The target was the bacterial anaerobic ribonucleoside-triphosphate reductase activating protein.

Target sequence: MFKGLQKVTLIDFPGVIAATVFTGGCNFRCPWCHNWGLVDPGSVREAPDIEESEILEYLDSRAGRIGGVCVTGGEPTLHGIKLVPFFEKLKQRGLKVKLDTNGYEPEILQMYIRRGVIDYIAMDIKNTFQKYAPTAGLSGLDLTRIERSIAVIRTSGLPHTFRTTVVPGMVDRDEIGEFEQIAGETVVIQGYRDILQEMLVEAERRG

Starting minibinder: MDEAEERLIDMALDTIEDYRKKGIEPLFAHLVMSKKTGNLYHLILAKDPDGKILVVLKADKNGKISRREFPLR

Co-folded model of the target and the binder:
Amino acid sequence: MFKGLQKVTLIDFPGVIAATVFTGGCNFRCPWCHNWGLVDPGSVREAPDIEESEILEYLDSRAGRIGGVCVTGGEPTLHGIKLVPFFEKLKQRGLKVKLDTNGYEPEILQMYIRRGVIDYIAMDIKNTFQKYAPTAGLSGLDLTRIERSIAVIRTSGLPHTFRTTVVPGMVDRDEIGEFEQIAGETVVIQGYRDILQEMLVEAERRG
Amino acid sequence: MDEAEERLIDMALDTIEDYRKKGIEPLFAHLVMSKKTGNLYHLILAKDPDGKILVVLKADKNGKISRREFPLR
């Protein structure tokens, strides 16, 4: 189930010093997926698992310093109810839980919300409805699932973000008005930029 | 290496907490290993009114730890 742990993040959970937990597997096949090693079935099968106990031990060792966990990956909702015990253990530790999702499982989102096991939701708006299926890498994509997830999130009472990653040649910033019509509210635009690599190059240049 | 990683994580949290107390806004933090050199880095980007700061927490292959700050232009 778990494929990675980023021990400290300042950007994956707005306003929270957090850790990021990566789940394996995804129901989308986005051509520009930043986490393709968590999406491709062969790559997921070959990548080593991280034990839930290892994640929890790290969080316990940093109690009072890490205030939340962003659960992302491929697509966390693919694991459905199997993630609920993990969310509950995070909540029992006083940690806030942020869920990243592509929004393709509205019933799972509703269940997480109703159980009170998540505190913040970030949902991707992949593209305009006309370009959604190619951007998600799925023929036969059911857009009504996307619409239902948006409604579930907007009526949840939870803090949330709808976001779109701009990708040259696939996702056009000039269409933001249409992304916002899909979401029914403001959509945050994310750039296709590798800040980590830029900082690493600078760090190594300075010696 | 596990000991060096844990030290860099503690130092990164120390820096983030200290900057917040001083009104310096931490923007980005990430642990990364350079495949080219084998050095382990915890990089922190922060902002104050004068501009951005890059903090480089480094453990070399021998486990020697260093901390440097650089203003960014």
């Amino acid at each position: 189930m778990f494929k990675g742990l980023q021990k400290v993040t300042l950007i994956d959970f707005p306003g929270v010093i957090a850790a990021t937990v990566f789940t394996g597997g995804c129901n989308f096949r986005c051509p520009w997926c930043h986490n393709w090693g968590l999406v491709d079935p062969g790559s997921v099968r070959e990548a080593p698992d991280i034990e839930e106990s290892e994640i929890l031990e790290y969080l316990d060792s940093r109690a009072g310093r890490i205030g939340g966990v962003c659960v992302t990956g491929g697509e966390p909702t693919l694991h459905g109810i199997k993630l609920v015990p993990f969310f509950e253990k995070l909540k029992q530790r006083g940690l806030k839980v942020k869920l990243d999702t592509n929004g393709y499982e509205p019933e799972i989102l509703q269940m997480y919300i109703r159980r009170g096991v998540i505190d913040y939701i970030a949902m991707d708006i992949k593209n305009t409805f006309q370009k959604y299926a190619p951007t998600a890498g799925l023929s036969g994509l059911d857009l009504t699932r996307i619409e239902r997830s948006i409604a579930v999130i907007r009526t949840s009472g939870l803090p949330h973000t709808f976001r779109t990653t701009v990708v040259p040649g696939m996702v056009d910033r000039d269409e933001i008005g249409e992304f916002e019509q899909i979401a029914g509210e403001t959509v945050v635009i994310q750039g296709y930029r590798d800040i980590l690599q830029e900082m690493l190059v600078e760090a190594e240049r300075r010696g | 290496m596990d000991e060096a990683e844990e030290r860099l994580i503690d130092m990164a949290l120390d820096t983030i907490e200290d900057y917040r107390k001083k009104g310096i806004e931490p923007l980005f933090a990430h642990l990364v290993m350079s495949k080219k050199t084998g050095n382990l880095y915890h990089l922190i980007l922060a902002k104050d009114p004068d501009g951005k700061i890059l903090v480089v927490l480094k453990a070399d292959k021998n486990g020697k730890i260093s901390r440097r700050e650089f203003p960014l232009r």

All structures and outcomes here were computed, and none was checked by experiment.

## Variant 1: T37S

Binder loop residue T37 only grazed target E204. With T37S, the variant scored level with the starting sequence, which remained the working design. Serine formed a hydrogen bond to E204, but a polar contact on a loop may gain little when it competes with water.

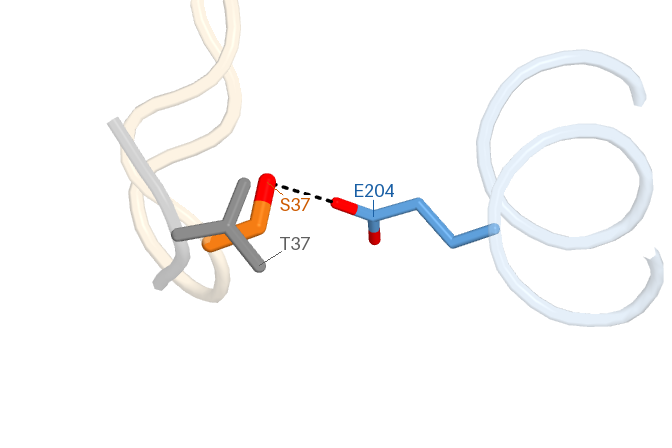
T37S beside target E204, with the old side chain gray, the new one orange and the target blue. Each close-up shows one of several predicted models, with close polar atoms joined by dashes; the text counts only contacts that most of the models share.

## Variant 2: E6V

E6V replaced a binder helix glutamate that formed salt bridges with target K7 and R62 and a backbone hydrogen bond to R62. The predicted effect was neutral, and E6 stayed. Valine merely brushed R62, although new packing elsewhere, including binder M1 against target Y58, may have offset the losses.

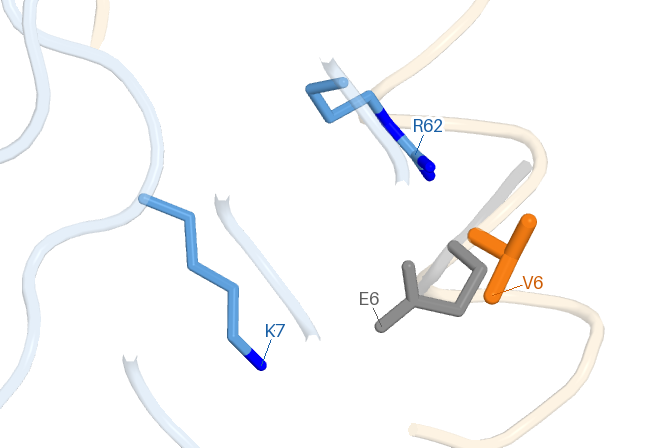
E6V with target K7 and R62.

## Variant 3: I9A

I9A shortened a binder helix residue that rested against target K7. It scored above the working design and was carried forward. Alanine still reached K7, while binder A29 gained a backbone hydrogen bond to target T9 and binder F28 met target Y192. Salt bridges from binder E6 to target K7 and binder D10 to target R65 disappeared. The smaller side chain probably let the binder's first strand settle against the target loop.

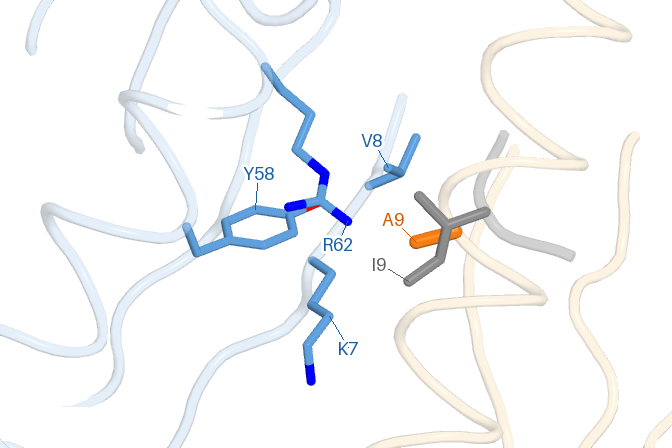
I9A among target K7, V8, Y58 and R62.

## Variant 4: L45Y/F70L

On the binder's sheet, L45 lay against target M199 and F70 against target R206. L45Y/F70L was expected neither to help nor to hurt and was not kept. Both new residues retained those partners, suggesting that either aromatic or aliphatic side chains could cover these surfaces.

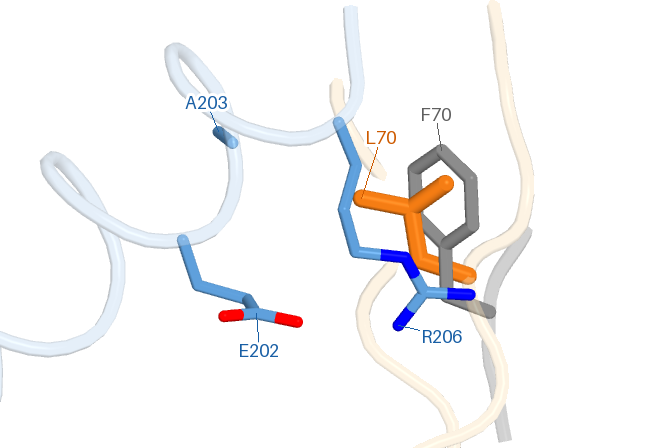
F70L with target E202, A203 and R206.

## Variant 5: L27M/R68L

L27M/R68L changed two binder strand residues: L27 skimmed target L10, and R68 hydrogen-bonded to the backbone of target R206. The prediction hardly moved, so the working design stood. Methionine stayed marginal, and leucine gave up the hydrogen bond, which therefore seemed dispensable.

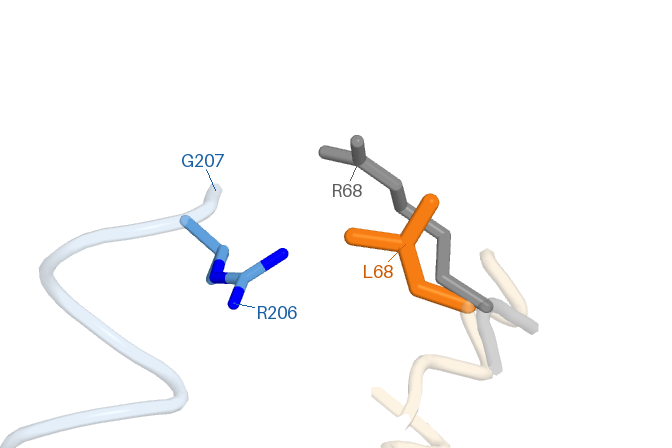
R68L near target R206 and G207.

## Variant 6: A12V/D14Q

In the binder helix, A12 lightly contacted target V8 and D14 formed a salt bridge with target R65. The predicted effect of A12V/D14Q was strongly negative, and the pair was dropped. Valine pressed against V8, glutamine scarcely reached R65, and binder I16 lost target I17. The missing charge, the added bulk or both could have been responsible.

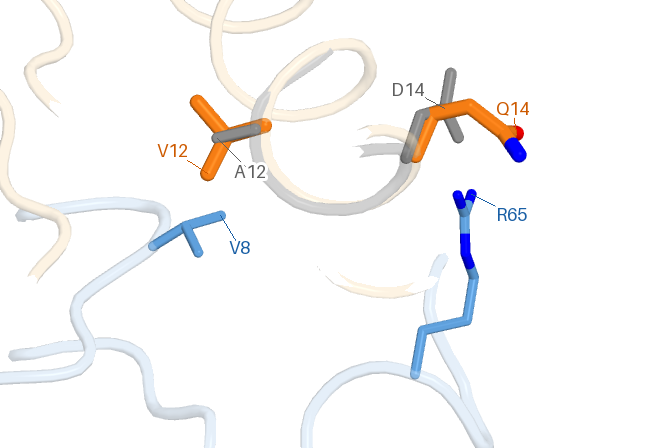
A12V/D14Q with target V8 and R65.

## Variant 7: A29T

A29T altered the binder's first strand, where alanine made backbone hydrogen bonds with target T9 and L10 and nestled against L10. The variant scored below the working design and was discarded. Threonine preserved those contacts and added packing with T9, but binder I16 lost touch with target L10. A branched side chain may have crowded this close junction.

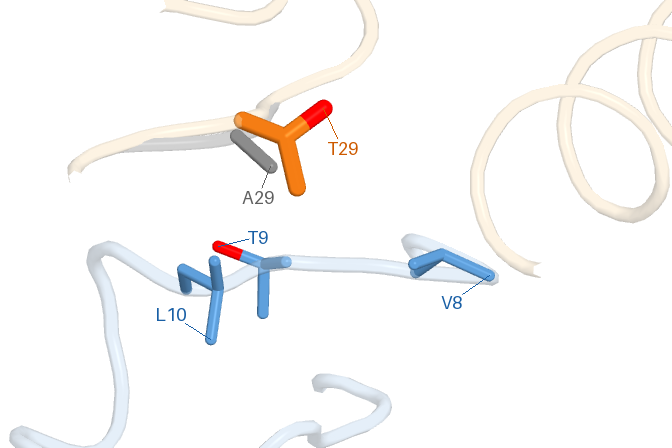
A29T alongside target V8, T9 and L10.

## Variant 8: D10L/L31Q

Binder helix residue D10 paired with the charge of target R62, while strand residue L31 hydrogen-bonded through its backbone to target Q6. D10L/L31Q was expected to hurt considerably and was not adopted. Leucine lost the salt bridge, glutamine kept the backbone bond, and binder E5 lost its salt bridge to target K7. Poorer charge pairing was a plausible cause, but a polar residue at 31 could also have disturbed the binder's own packing.

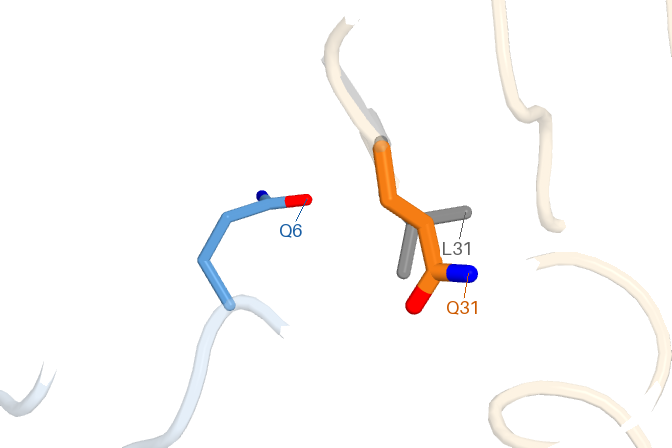
L31Q next to target Q6.

## Variant 9: T37S

T37S was tried again, now alongside I9A, with binder T37 still at the fringe of target E204. It made no appreciable difference to the prediction, and threonine stayed. This time serine only grazed E204, suggesting that its earlier hydrogen bond was not a stable feature.

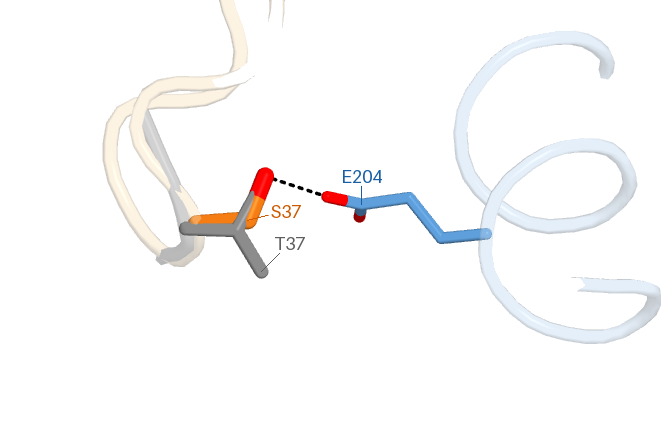
T37S and target E204.

## Variant 10: L31M

L31M changed the binder residue whose backbone bonded to target Q6. The variant scored about even with the working design and was set aside. Methionine maintained the bond, consistent with a main-chain contact that did not depend on leucine itself.

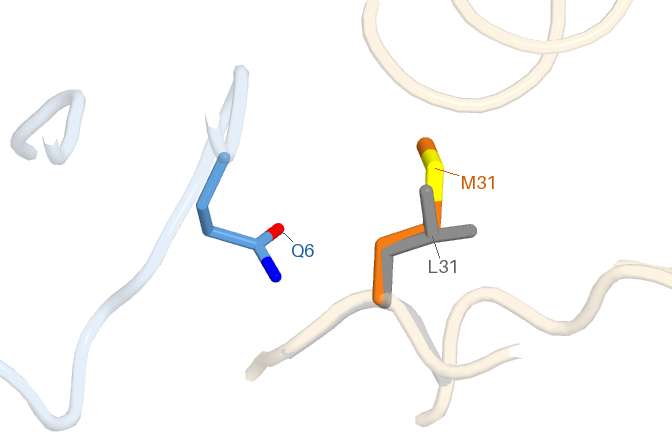
L31M beside target Q6.

## Variant 11: F28I/L31M

F28I/L31M changed the binder's first strand, where F28 contacted target I11, Y192 and I195, and L31 bonded to target Q6. The predicted effect was positive, and both substitutions entered the working design. Isoleucine kept I11 and I195 and exchanged Y192 for target M199, while methionine retained the backbone bond. Because L31M alone had been neutral, F28I probably supplied the gain, perhaps by fitting this hydrophobic patch more snugly than a ring.

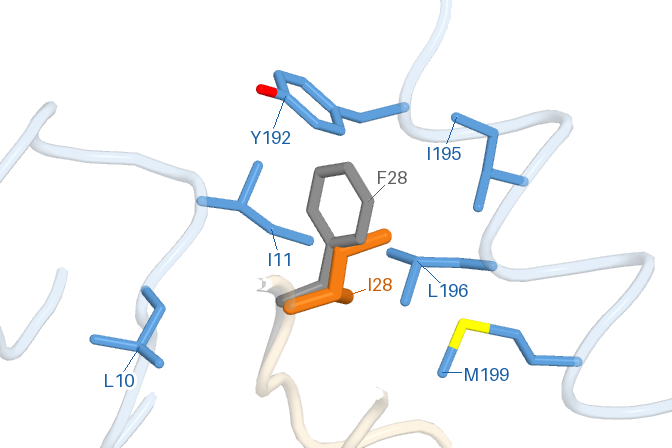
F28I among target L10, I11, Y192, I195, L196 and M199.

## Variant 12: A12M/L54I

Binder A12 sat just within reach of target V8, and L54, on the binder's third strand, leaned on target M199 and E202. A12M/L54I scored below the working design and went no further. Methionine packed against V8 and isoleucine lost E202. Binder H42 also lost its hydrogen bond and packing with V8, and binder I28 lost M199. Bulk at 12 may have displaced H42, though neither substitution was tested alone.

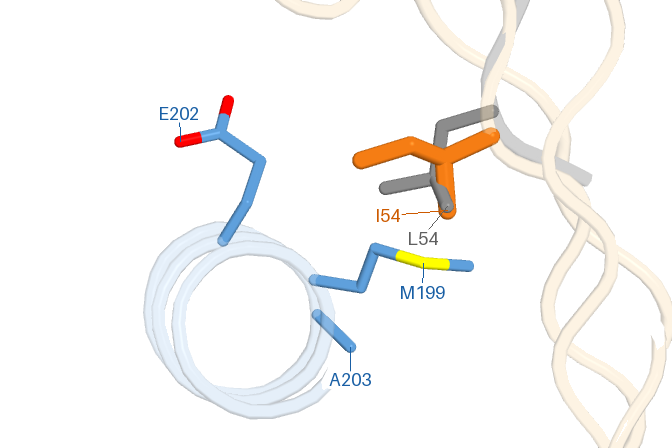
L54I with target M199, E202 and A203.

## Variant 13: D2Y/F70Y

D2Y/F70Y replaced a binder loop aspartate that brushed target K7 and the phenylalanine lying against target R206. The predicted effect was negligible, and neither substitution was retained. Both tyrosines reproduced the old contacts. Binder R68 lost its hydrogen bond to the R206 backbone, again suggesting that this bond mattered little.

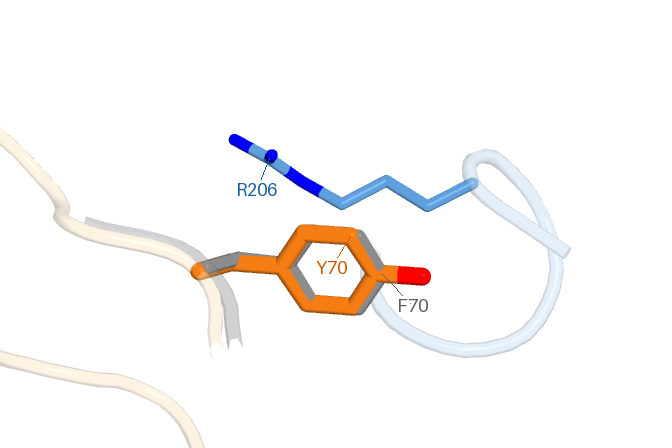
F70Y beside target R206.

## Variant 14: D2E/A29N

Binder D2 had only slight contact with target K7, whereas A29 bonded through its backbone to target T9 and L10. D2E/A29N was expected to hurt, so the working design was unchanged. Glutamate lay near the like charge of target E54. Asparagine hydrogen-bonded to the backbone of target V8 and L10 in place of the original pairing, and binder H30 lost its bond to target Q6. Repulsion, a disturbed strand junction or both may have contributed.

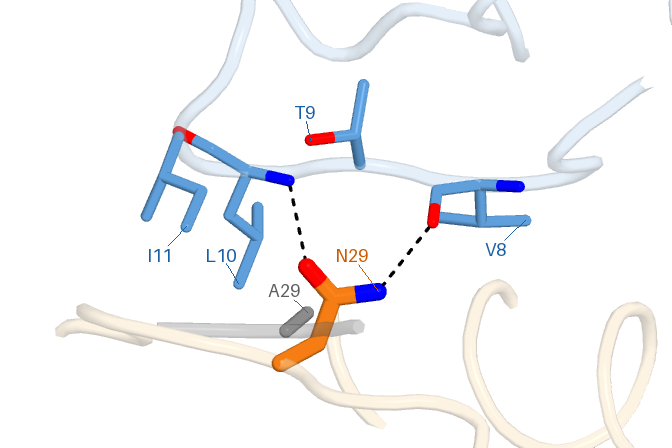
A29N with target V8, T9, L10 and I11.

## Variant 15: A9F/E17W

A9F/E17W put aromatic residues into the binder helix, where A9 touched target K7 and E17 formed a salt bridge with target R65. The variant scored far below the working design and was rejected. It could not be placed reliably on the target, so no contacts explained the result. Crowding at 9 and loss of the charge at 17 were both plausible causes.

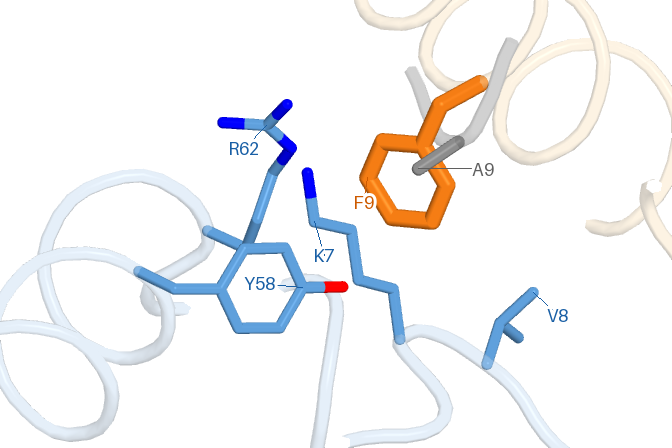
A9F with target K7, V8, Y58 and R62.

## Variant 16: P71R

P71, on the binder's fourth strand, made glancing contact with target R206. P71R left the prediction essentially unchanged and was not carried forward. Arginine found no consistent partner, probably because the position lay at the edge of the interface.

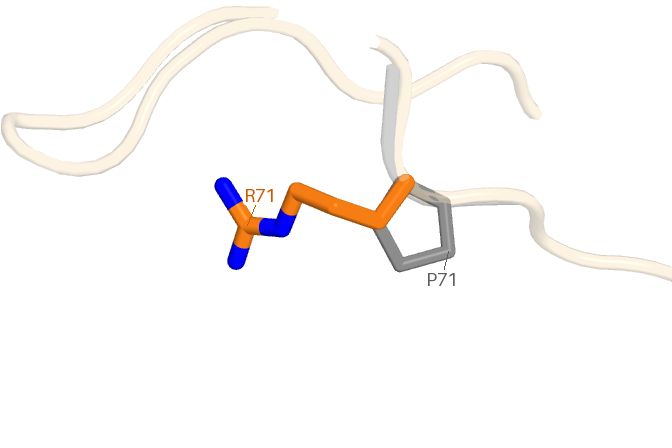
P71R, with no target residue near enough to be drawn.

## Variant 17: A9Q/V32Y

Binder A9 rested on target K7, and first-strand residue V32 on target L200. For A9Q/V32Y the predicted effect was strongly negative, and the pair was discarded. Both contacts survived, and tyrosine added packing and a hydrogen bond with target E204. However, binder E5 and E6 no longer packed against K7, and binder L13 lost target I66. A longer residue at 9 may have shifted the helix, in line with the other variants there, but V32Y could not be excluded.

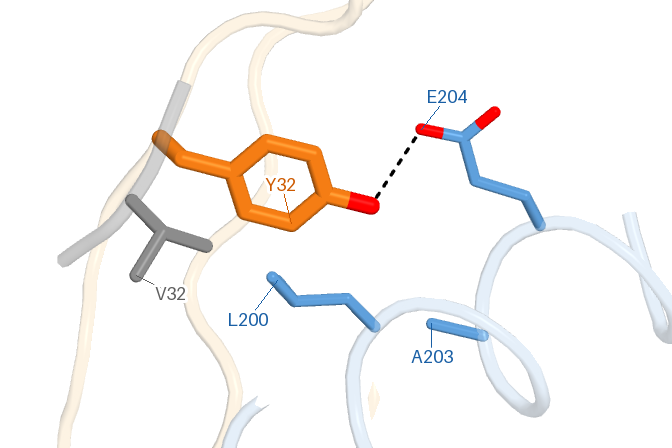
V32Y near target L200, A203 and E204.

## The resulting design

The best design carried I9A/F28I/L31M. It scored far above the starting sequence, and its interface was predicted with confidence.

Final sequence: MDEAEERLADMALDTIEDYRKKGIEPLIAHMVMSKKTGNLYHLILAKDPDGKILVVLKADKNGKISRREFPLR

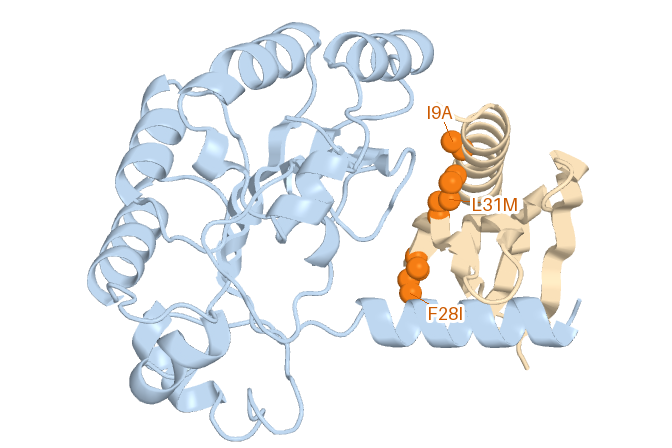
The final complex, with the target pale blue, the binder pale orange and the side chains changed by I9A/F28I/L31M as orange spheres.

## What the predictions favored

Along the binder helix, the predictions favored acidic residues facing the target's basic ones: E5 toward target K7, E6 and D10 toward R62, and D14 and E17 toward R65. Binder E6 was replaceable, but variants that removed the charge at 10, 14 or 17 fared much worse, each with a second substitution present. Hydrophobic binder L13 and I16 covered target V8, L10, I17 and I66. Alanine was preferred at binder position 9, and apparently at 12.

On the binder's first strand, the preferred pattern was isoleucine at 28 against target I11, I195 and M199, alanine at 29 for backbone pairing with the target loop, and leucine or methionine at 31. Binder H30 supplied hydrogen bonds to target Q6 and T9. Across the sheet, binder V32, Y41, L43, L45, L54 and V56 presented a largely hydrophobic face to the target helix from M199 to E204, while binder positions 27, 37, 45, 68, 70 and 71 tolerated the changes tried.

The predictions argued against enlarging binder residues 9, 12 or 29, removing the acids at 10, 14 or 17, or making 31 polar, although much of that evidence came from paired substitutions. Extra local contacts tended not to pay when existing ones with the target's Q6 to I11 segment were lost.